Designing a minibinder against an Arc family DNA-binding protein

The site on this Arc family DNA-binding protein from Morganellaceae is a long, mostly helical surface where oily, polar and charged side chains lie close together. A binder has to cover it while making up for the water it strips from the polar groups. The starting design has 64 residues and approaches with two helices.

Target sequence: MAKYPSQLQDKFNLRLPEGMKDIIAERAKANGRSINSEIIQMLQNVIDEDERMDSILTTDEEKMLSDPTLEMTTEERIEYYKEIDPAQAEMLKLQQKQWEETATLIHDLVNKGLLK

Starting binder: QSLKSANIRFNQLFQEARAIAEELEDGDGPNPEEKEALIEEFLRTLSEMQELMQAIFREMRKRQ

Predicted starting complex, target first:
């Protein structure tokens, strides 16, 4: 109530295909709204639907980003998972050791001039 | 089951990387062209190992 005047509304000129204004006017009348209010409602519905579709597409991405291990080192992740899956945590320890041995192989090959 | 397959594959890749490194260190082994192919295979094997470790962590995240 303490608002208003037209200074609080954006304005622009819209040119419609022939006949479209009449269709919108009939729809507005059926809904009990002005033509202006009916157009605003239609635009708001499209805007809301686009935002809803964007939210659906990012839901799996948000689940991935909530993983507390994303910024952890491999060693920290293995320790974190010990409480959840101890058997797989032991496999990860072996795999980390194998990866470290592979890094040693790389280092040896580079030192011997066999790898760049 | 997905984790079991990934664990087995990681060990296979590790054994392959070791075998390639041993072949590269054999002085009577590969000629320069064979050596280049082995280096490319070695790097490809390392890349698969890294991607597989990431896939294992993704699978564990789904199960927590």
């Amino acid at each position: 109530m303490a608002k208003y005047p037209s200074q609080l509304q954006d304005k622009f000129n819209l040119r419609l295909p022939e006949g479209m204004k009449d269709i919108i006017a009939e729809r507005a009348k059926a809904n009990g709204r002005s033509i202006n209010s009916e157009i605003i409602q239609m635009l708001q519905n499209v805007i809301d639907e686009d935002e809803r579709m964007d939210s659906i597409l990012t839901t799996d991405e948000e689940k991935m980003l909530s993983d507390p291990t994303l910024e952890m080192t491999t060693e920290e992740r293995i320790e974190y998972y010990k409480e959840i899956d101890p058997a797989q945590a032991e496999m990860l320890k072996l795999q980390q050791k194998q990866w470290e041995e592979t890094a040693t192989l790389i280092h040896d090959l580079v030192n011997k001039g066999l790898l760049k | 089951q997905s984790l079991k397959s990934a664990n087995i594959r990681f060990n296979q890749l590790f054994q392959e990387a070791r075998a390639i490194a041993e072949e590269l260190e054999d002085g009577d082994g590969p000629n320069p062209e064979e050596k280049e192919a082995l280096i490319e295979e070695f790097l490809r094997t390392l890349s698969e190992m890294q991607e597989l470790m990431q896939a294992i962590f993704r699978e564990m995240r789904k199960r927590q």

Every structure and outcome here is computed, and none is measured. Each round starts from the working design, the best so far. Edits always belong to the binder, and residues numbered above 64 always belong to the target.

1. The binder is modified through N11S, A17K and R18M, and its predicted affinity falls. All three lie in helix 1. The shorter Ser11 gives up a hydrogen bond to target Gln98, Lys17 reaches target Thr102, and Met18 rests on target Leu105 as the arginine did. Packing is both gained and lost elsewhere, so no single cause stands out. The starting binder remains the working design.

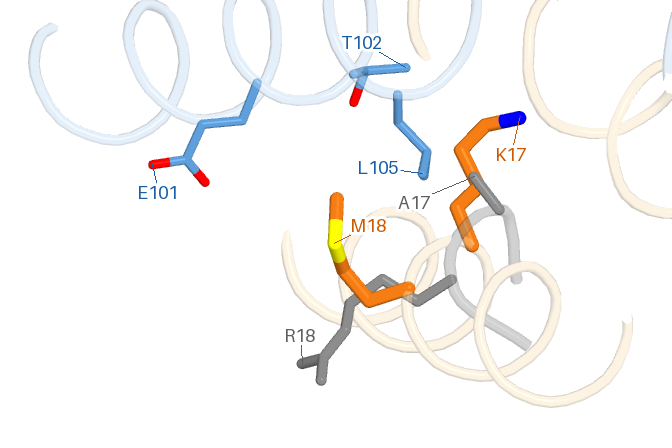
R18M and A17K near target Glu101, Thr102 and Leu105, with old side chains in gray, new ones in orange and target residues in blue. Throughout, dashed lines are the polar contacts of just the one model drawn; the discussion ignores those that don't recur across predictions.

2. With E25L and S47G, affinity is expected to increase. In helix 1, Glu25 forms a salt bridge with target Lys112 and touches Leu109 and Leu114. Leu25 instead lies against Asp108, Leu109 and Lys112. Position 47, in helix 2, has no lasting contact either way, while binder Phe10, Ile39 and Leu43 pick up target Trp99, Leu114 and Leu115, respectively. Nonpolar packing may be worth more here than an exposed charge pair, though the edits are not tested apart. Both are carried forward.

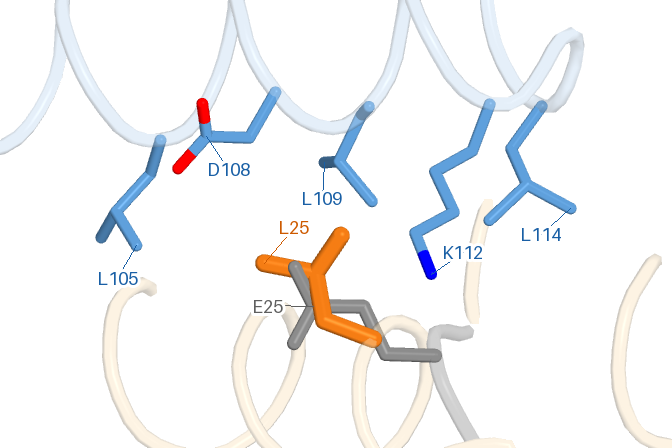
E25L among target Asp108, Leu109, Lys112 and Leu114.

3. In a word, the prediction for N7F with Q64N is worse. Asn7, in helix 1, hydrogen bonds to target Gln88 and Gln95, whereas Phe7 only leans on Met91, Leu92 and Gln95. At the binder's tail, Asn64 trades hydrogen bonds to target Tyr80 and Tyr81 for one to Gln88. The binder shifts, and its Arg18 loses a salt bridge to Glu101. Leaving the glutamines without Asn7 is a plausible cost. Neither edit is kept.

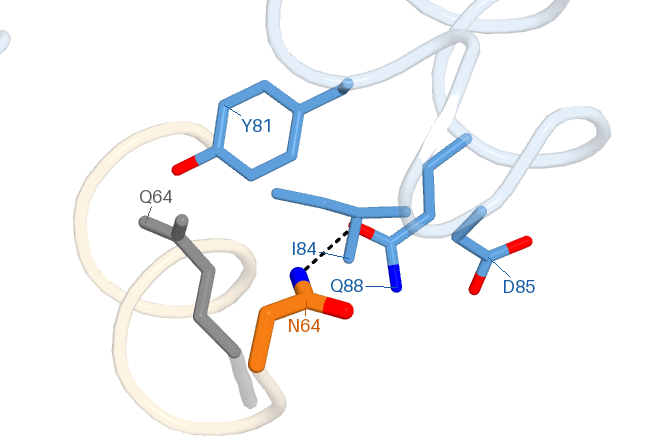
Q64N near target Tyr81, Ile84 and Gln88, with the old binder laid onto the new pose.

4. Relative to the working design, F10L and L46E make the modelled interaction far weaker. Phe10 in helix 1 normally covers target Gln95 and Trp99, and Leu46 in helix 2 meets Ile106. The variant cannot be placed reliably, so its contacts are unknown. Removing an aromatic ring could hurt, as could pressing a carboxylate against an oily surface. Both edits are dropped.

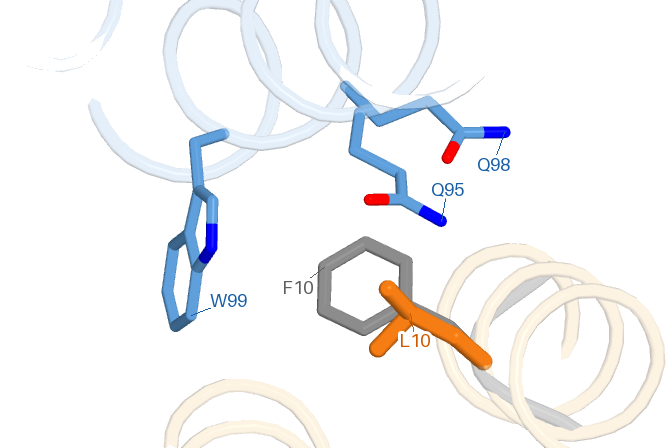
F10L beside target Gln95, Gln98 and Trp99, with the variant laid onto the earlier design's pose.

5. Per the model, A21N, M49K and R61L lower affinity sharply. Beforehand, Ala21 in helix 1 sits on target Leu105, while in helix 2 Met49 touches Trp99 and Arg61 touches Asp67 and Leu70. Afterward no dependable complex emerges. Two nonpolar contact residues have become polar or charged, which may be the trouble, although the share of R61L is unknown. The working design stands.

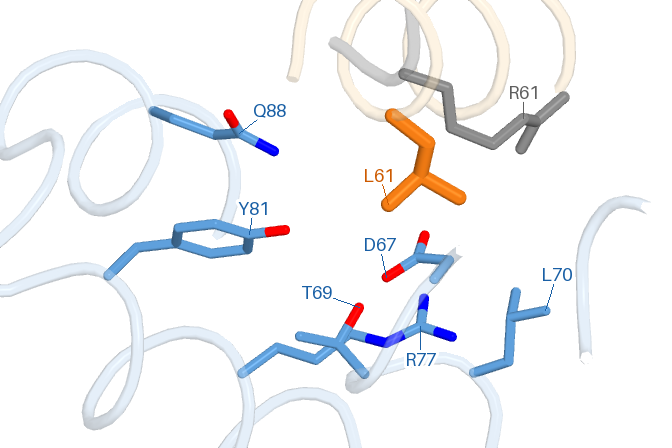
R61L with target Asp67, Leu70, Arg77 and Tyr81.

6. The binder takes on N7F and R61A, and its computed affinity falls. Phe7 again replaces the hydrogen bonds to target Gln88 and Gln95 with packing, and the salt bridge from binder Arg18 to Glu101 disappears. Ala61 only grazes the target but removes a positive charge near its Arg77. The resemblance to round 3 casts suspicion on N7F. The pair is discarded.

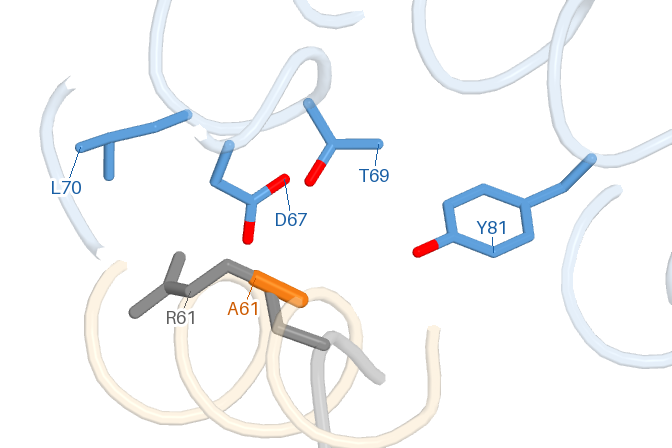
R61A near target Asp67, Thr69, Leu70 and Tyr81.

7. With F42W and M53Q, both in helix 2, predicted affinity stays about level. Trp42 meets the same target residues as the phenylalanine: Ile106, Leu109 and Leu115. Gln53 swaps packing on target Gln95 for hydrogen bonds to Gln95 and Trp99. Binder Leu43 leaves Leu115, and Leu46 moves from Ile106 to Thr102. The larger ring and the amide seem to be accommodated, or their effects cancel. Neither is adopted.

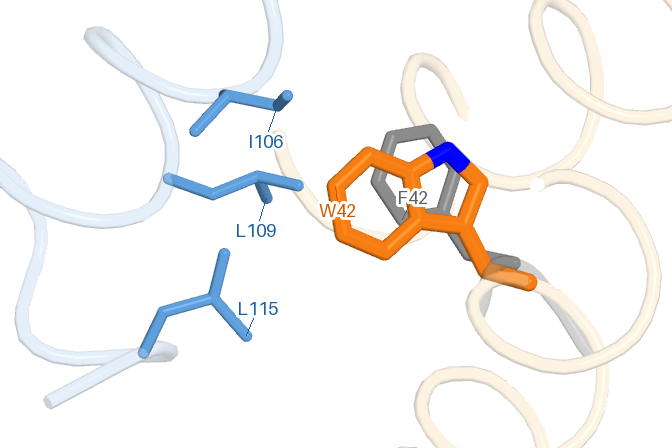
F42W against target Ile106, Leu109 and Leu115.

8. The word for Q15E, K35E and Q64N, as modelled, is neutral. In helix 1, Glu15 loses a faint touch on target Gln98, and in helix 2 Glu35 settles against Leu114. The shorter Asn64 rests on target Tyr81 but lacks the glutamine's hydrogen bonds to Tyr80 and Tyr81. Those bonds, at a chain end that is probably mobile, may be worth little. The working design is unchanged.

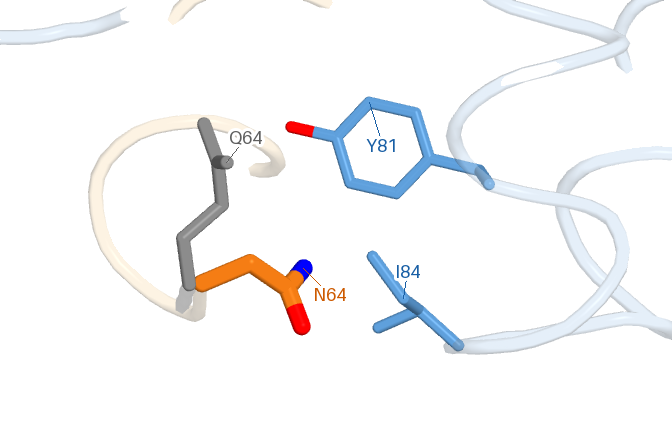
Q64N beside target Tyr81 and Ile84, with the old binder laid onto the new pose.

9. Compared with the working design, L24I and L43F weaken the predicted interaction. Ile24, in helix 1, keeps the contact with target Leu109. Phe43, in helix 2, keeps Leu115 and adds Ile106. Among other rearrangements, binder Phe42 leaves Leu115 and Phe10 leaves Trp99. The new ring may crowd its neighbours, and isoleucine suits a helix less well than leucine, but the contacts do not settle the cause. Both edits are set aside.

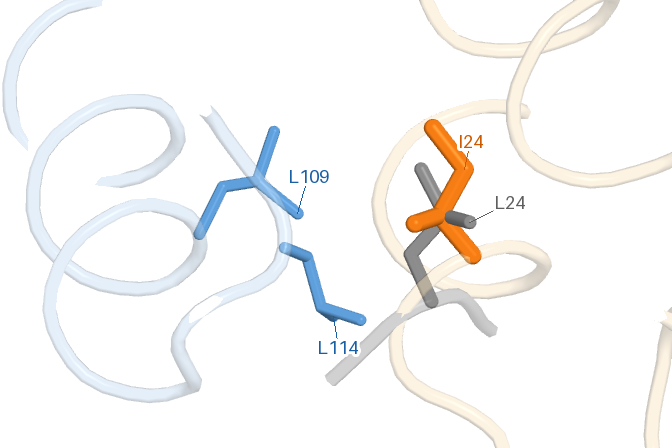
L24I near target Leu109 and Leu114.

10. According to the model, F57Y and M60L probably leave affinity much as it is. Late in helix 2, Tyr57 keeps target Arg77 and adds Tyr81 and Leu92. Leu60 holds Tyr81 and Gln88 but lets go of Leu92. Both edits roughly preserve bulk, and one may cover what the other uncovers. A salt bridge also appears between binder Arg63 and target Asp85, with no net gain. Neither edit is retained.

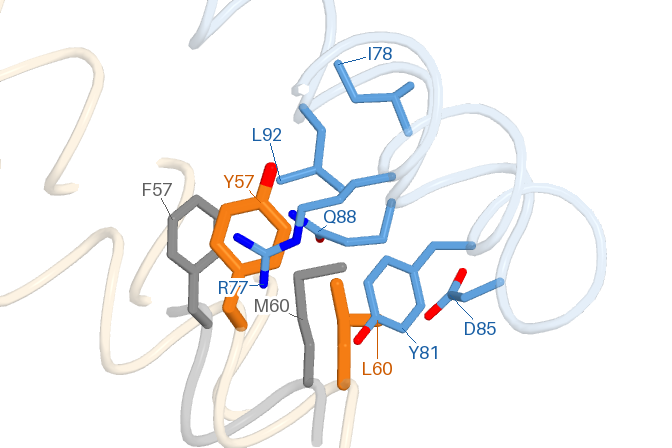
M60L and F57Y among target Arg77, Tyr81, Gln88 and Leu92.

11. The binder is altered by N7A and K35L, and its predicted affinity falls steeply. No trustworthy bound arrangement is found. Lys35 only brushes target Leu114 in the working design, whereas Asn7 bonds to Gln88 and Gln95 and touches Met91. An alanine side chain can neither donate nor accept a hydrogen bond, making N7A the likelier cause. Both edits are rejected.

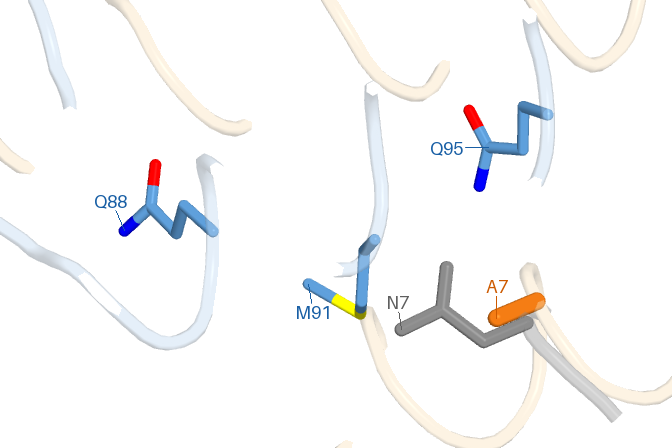
N7A with target Gln88, Met91 and Gln95.

12. Given E16R, A55Q and R61A, affinity is expected to rise. Positions 16 in helix 1 and 55 in helix 2 make no stable target contact before or after. Ala61 gives up the arginine's packing on target Asp67 and Leu70, but also takes a positive charge away from Arg77. Binder Gln64 loses its bond to Tyr81. Relief of repulsion is a reasonable explanation, perhaps masked by N7F in round 6, though the other two edits could contribute indirectly. All three join the working design.

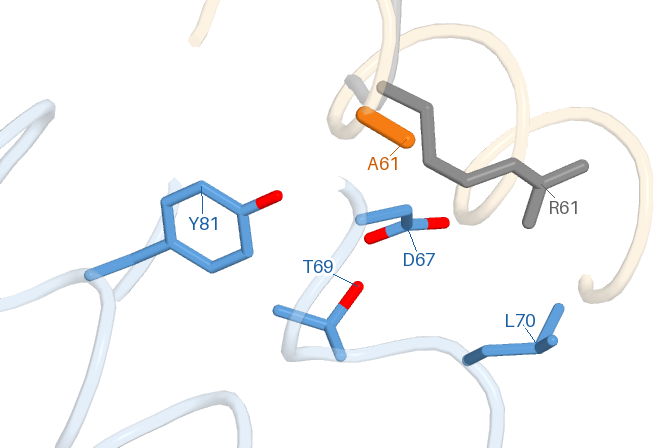
R61A beside target Asp67, Thr69, Leu70 and Tyr81.

13. Summed up briefly, the forecast for M53F with M60S is far worse. Phe53 keeps target Gln95 and adds Trp99. Further along helix 2, Met60 lies among Tyr81, Gln88 and Leu92, with a backbone hydrogen bond to Tyr81, and Ser60 retains only the packing on Tyr81. Since leucine is tolerated in round 10, a small polar residue may leave this spot underfilled, although Phe53 could share the blame. Neither goes forward.

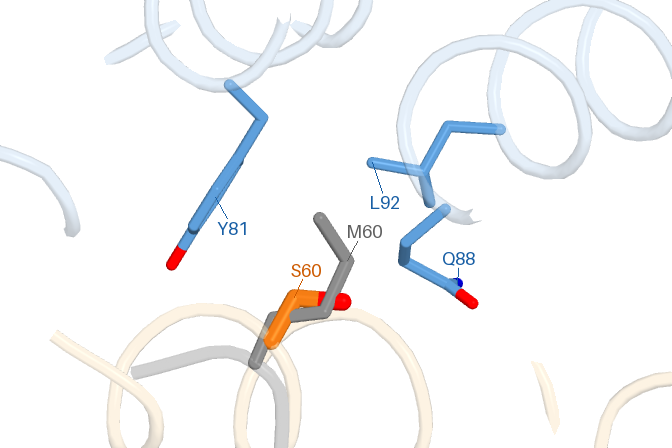
M60S near target Tyr81, Gln88 and Leu92, with the old binder laid onto the new pose.

14. Against the working design, N7F and E41D make the computed interaction much weaker. Position 41, in helix 2, has no regular target partner with either acid. Phe7 lies on target Met91, Leu92 and Gln95 without the asparagine's hydrogen bonds. The binder moves, and its Met60 loses the backbone bond to Tyr81. Aspartate's poor fit to helices might add to the cost of Phe7. Both edits are dropped.

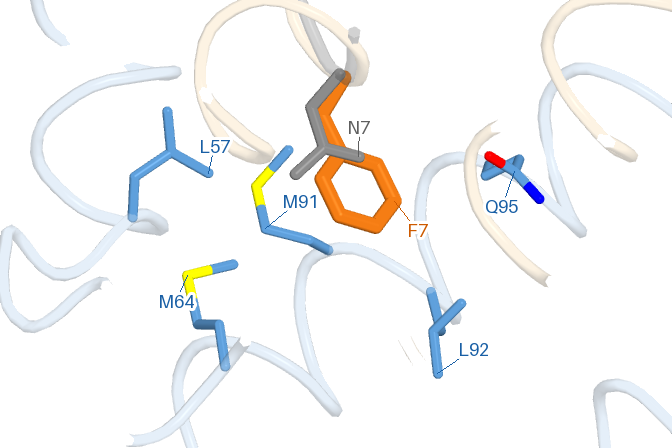
N7F with target Met91, Leu92 and Gln95, the old binder laid onto the new pose.

15. Per the model, I39K and Q64N probably do not alter affinity. In helix 2, Lys39 preserves the isoleucine's packing on target Leu114 and adds a hydrogen bond to that residue's backbone. Lysine's long carbon chain can apparently stand in for a nonpolar residue at this edge. Asn64 exchanges hydrogen bonds to target Asp67 and Tyr80 for contact with Tyr81 and Ile84. The working design stays.

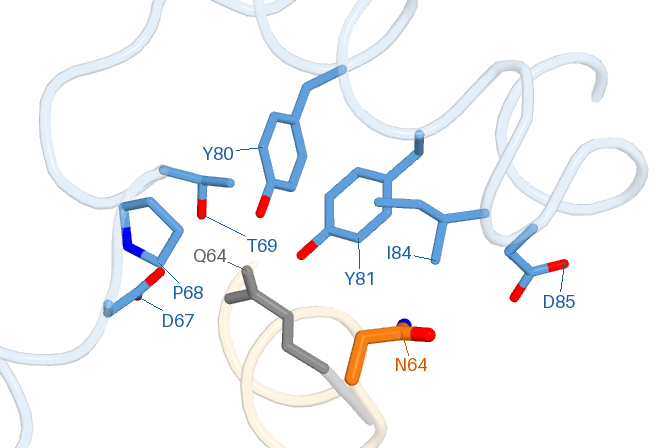
Q64N among target Asp67, Tyr80, Tyr81 and Ile84.

16. Helix 1 is modified through L3F, F10Y and F14L, and predicted affinity plunges. In the working design, Leu3 meets target Gln88, Phe10 meets Gln95 and Trp99, and Phe14 meets Gln98 and Glu101. The variant has no credible placement to compare. Extra bulk, an added hydroxyl or a lost ring could each spoil the fit along the target helix. None is kept.

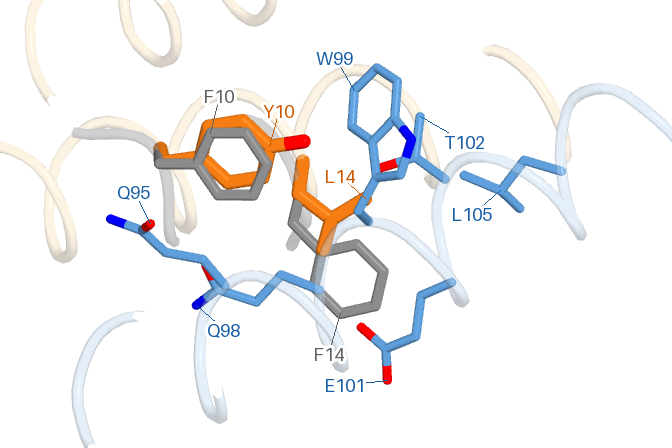
F14L and F10Y near target Gln95, Gln98, Trp99 and Glu101.

17. With N7F, N11T and Q50G, affinity is expected to decrease. Thr11 maintains the hydrogen bond to target Gln98, but Phe7 again forfeits those to Gln88 and Gln95. In helix 2, Gly50 loses the glutamine's contact with Trp99, and binder Met53 moves from Gln95 to Trp99. The missing bonds probably matter, and glycine may also loosen the helix. The edits are discarded.

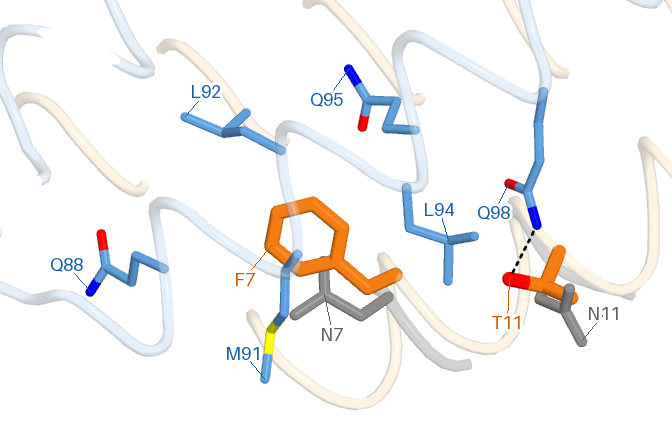
N7F and N11T beside target Gln88, Met91, Gln95 and Gln98.

18. One word covers the prediction for N7F, F57I and E59K: worse. In helix 2, Ile57 keeps target Arg77 and adds Leu70, while position 59 has no consistent contact with either charge. Phe7 makes its familiar trade of hydrogen bonds for packing. Added contacts elsewhere, including binder Phe10 on Gln98 and Met53 on Trp99, do not appear to repay that loss. The working design stands.

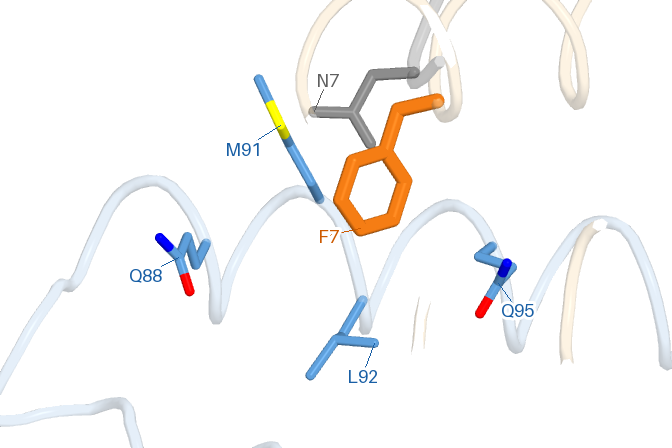
N7F among target Gln88, Met91, Leu92 and Gln95.

19. Relative to the working design, N11Y and K35M make the modelled interaction neither stronger nor weaker. Tyr11 loses the hydrogen bond to target Gln98 and hardly reaches that residue, while Met35 turns a glancing touch on Leu114 into packing. Either the bond is dispensable or the new nonpolar contact offsets it. Neither edit is adopted.

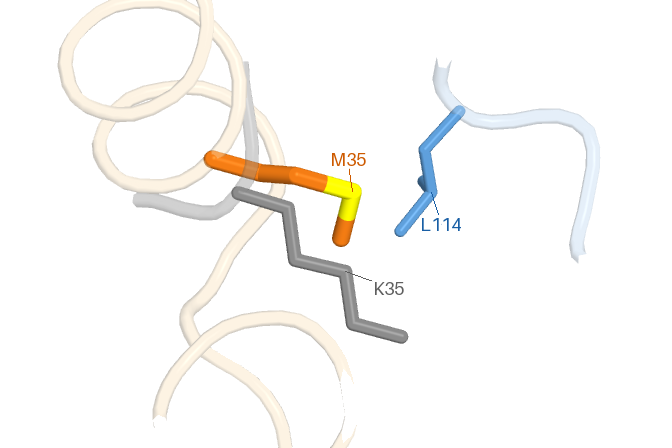
K35M next to target Leu114.

The best design overall is that of round 12, carrying E16R, E25L, S47G, A55Q and R61A. It is predicted to bind far better than the starting binder, and its interface is modelled with confidence.

Final binder: QSLKSANIRFNQLFQRARAIAEELLDGDGPNPEEKEALIEEFLRTLGEMQELMQQIFREMAKRQ

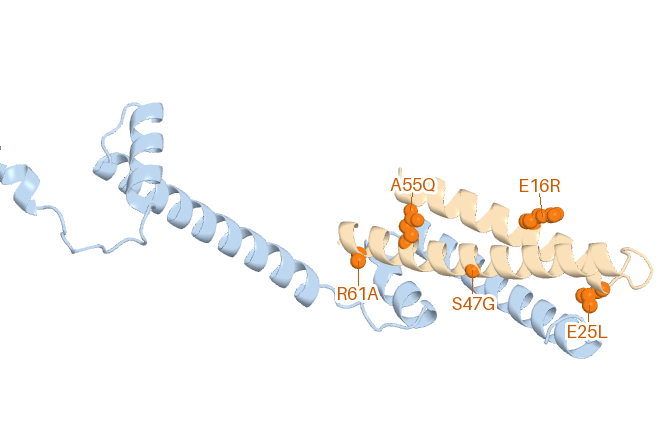
The whole final complex, with the target in pale blue, the binder in pale orange and side chains that differ from the start as orange spheres.

The predictions favor a long, largely nonpolar binder face with a polar anchor at position 7. There, asparagine's amide pairs with target Gln88 and Gln95, and every variant with phenylalanine or alanine instead fares worse. Because edits always come in groups, this and the other preferences are inferences.

Through the middle of the interface, the predictions favor keeping binder Phe10 and Phe14, a small Ala21, and nonpolar Leu46 and Met49 along the target stretch from Gln95 to Ile106. Around target Leu109, Leu114 and Leu115, they favor leucines at binder positions 24, 25 and 43 and an aromatic ring at 42. At the opposite end, they favor a sizeable nonpolar residue at 60, methionine or leucine, and a small uncharged one at 61, near target Arg77. Binder positions 11, 35, 39 and 64 appear more permissive. The changes to avoid, as modelled, are removing the amide at 7, putting charge on the nonpolar core, reshaping the helix 1 aromatics and shrinking position 60 to serine.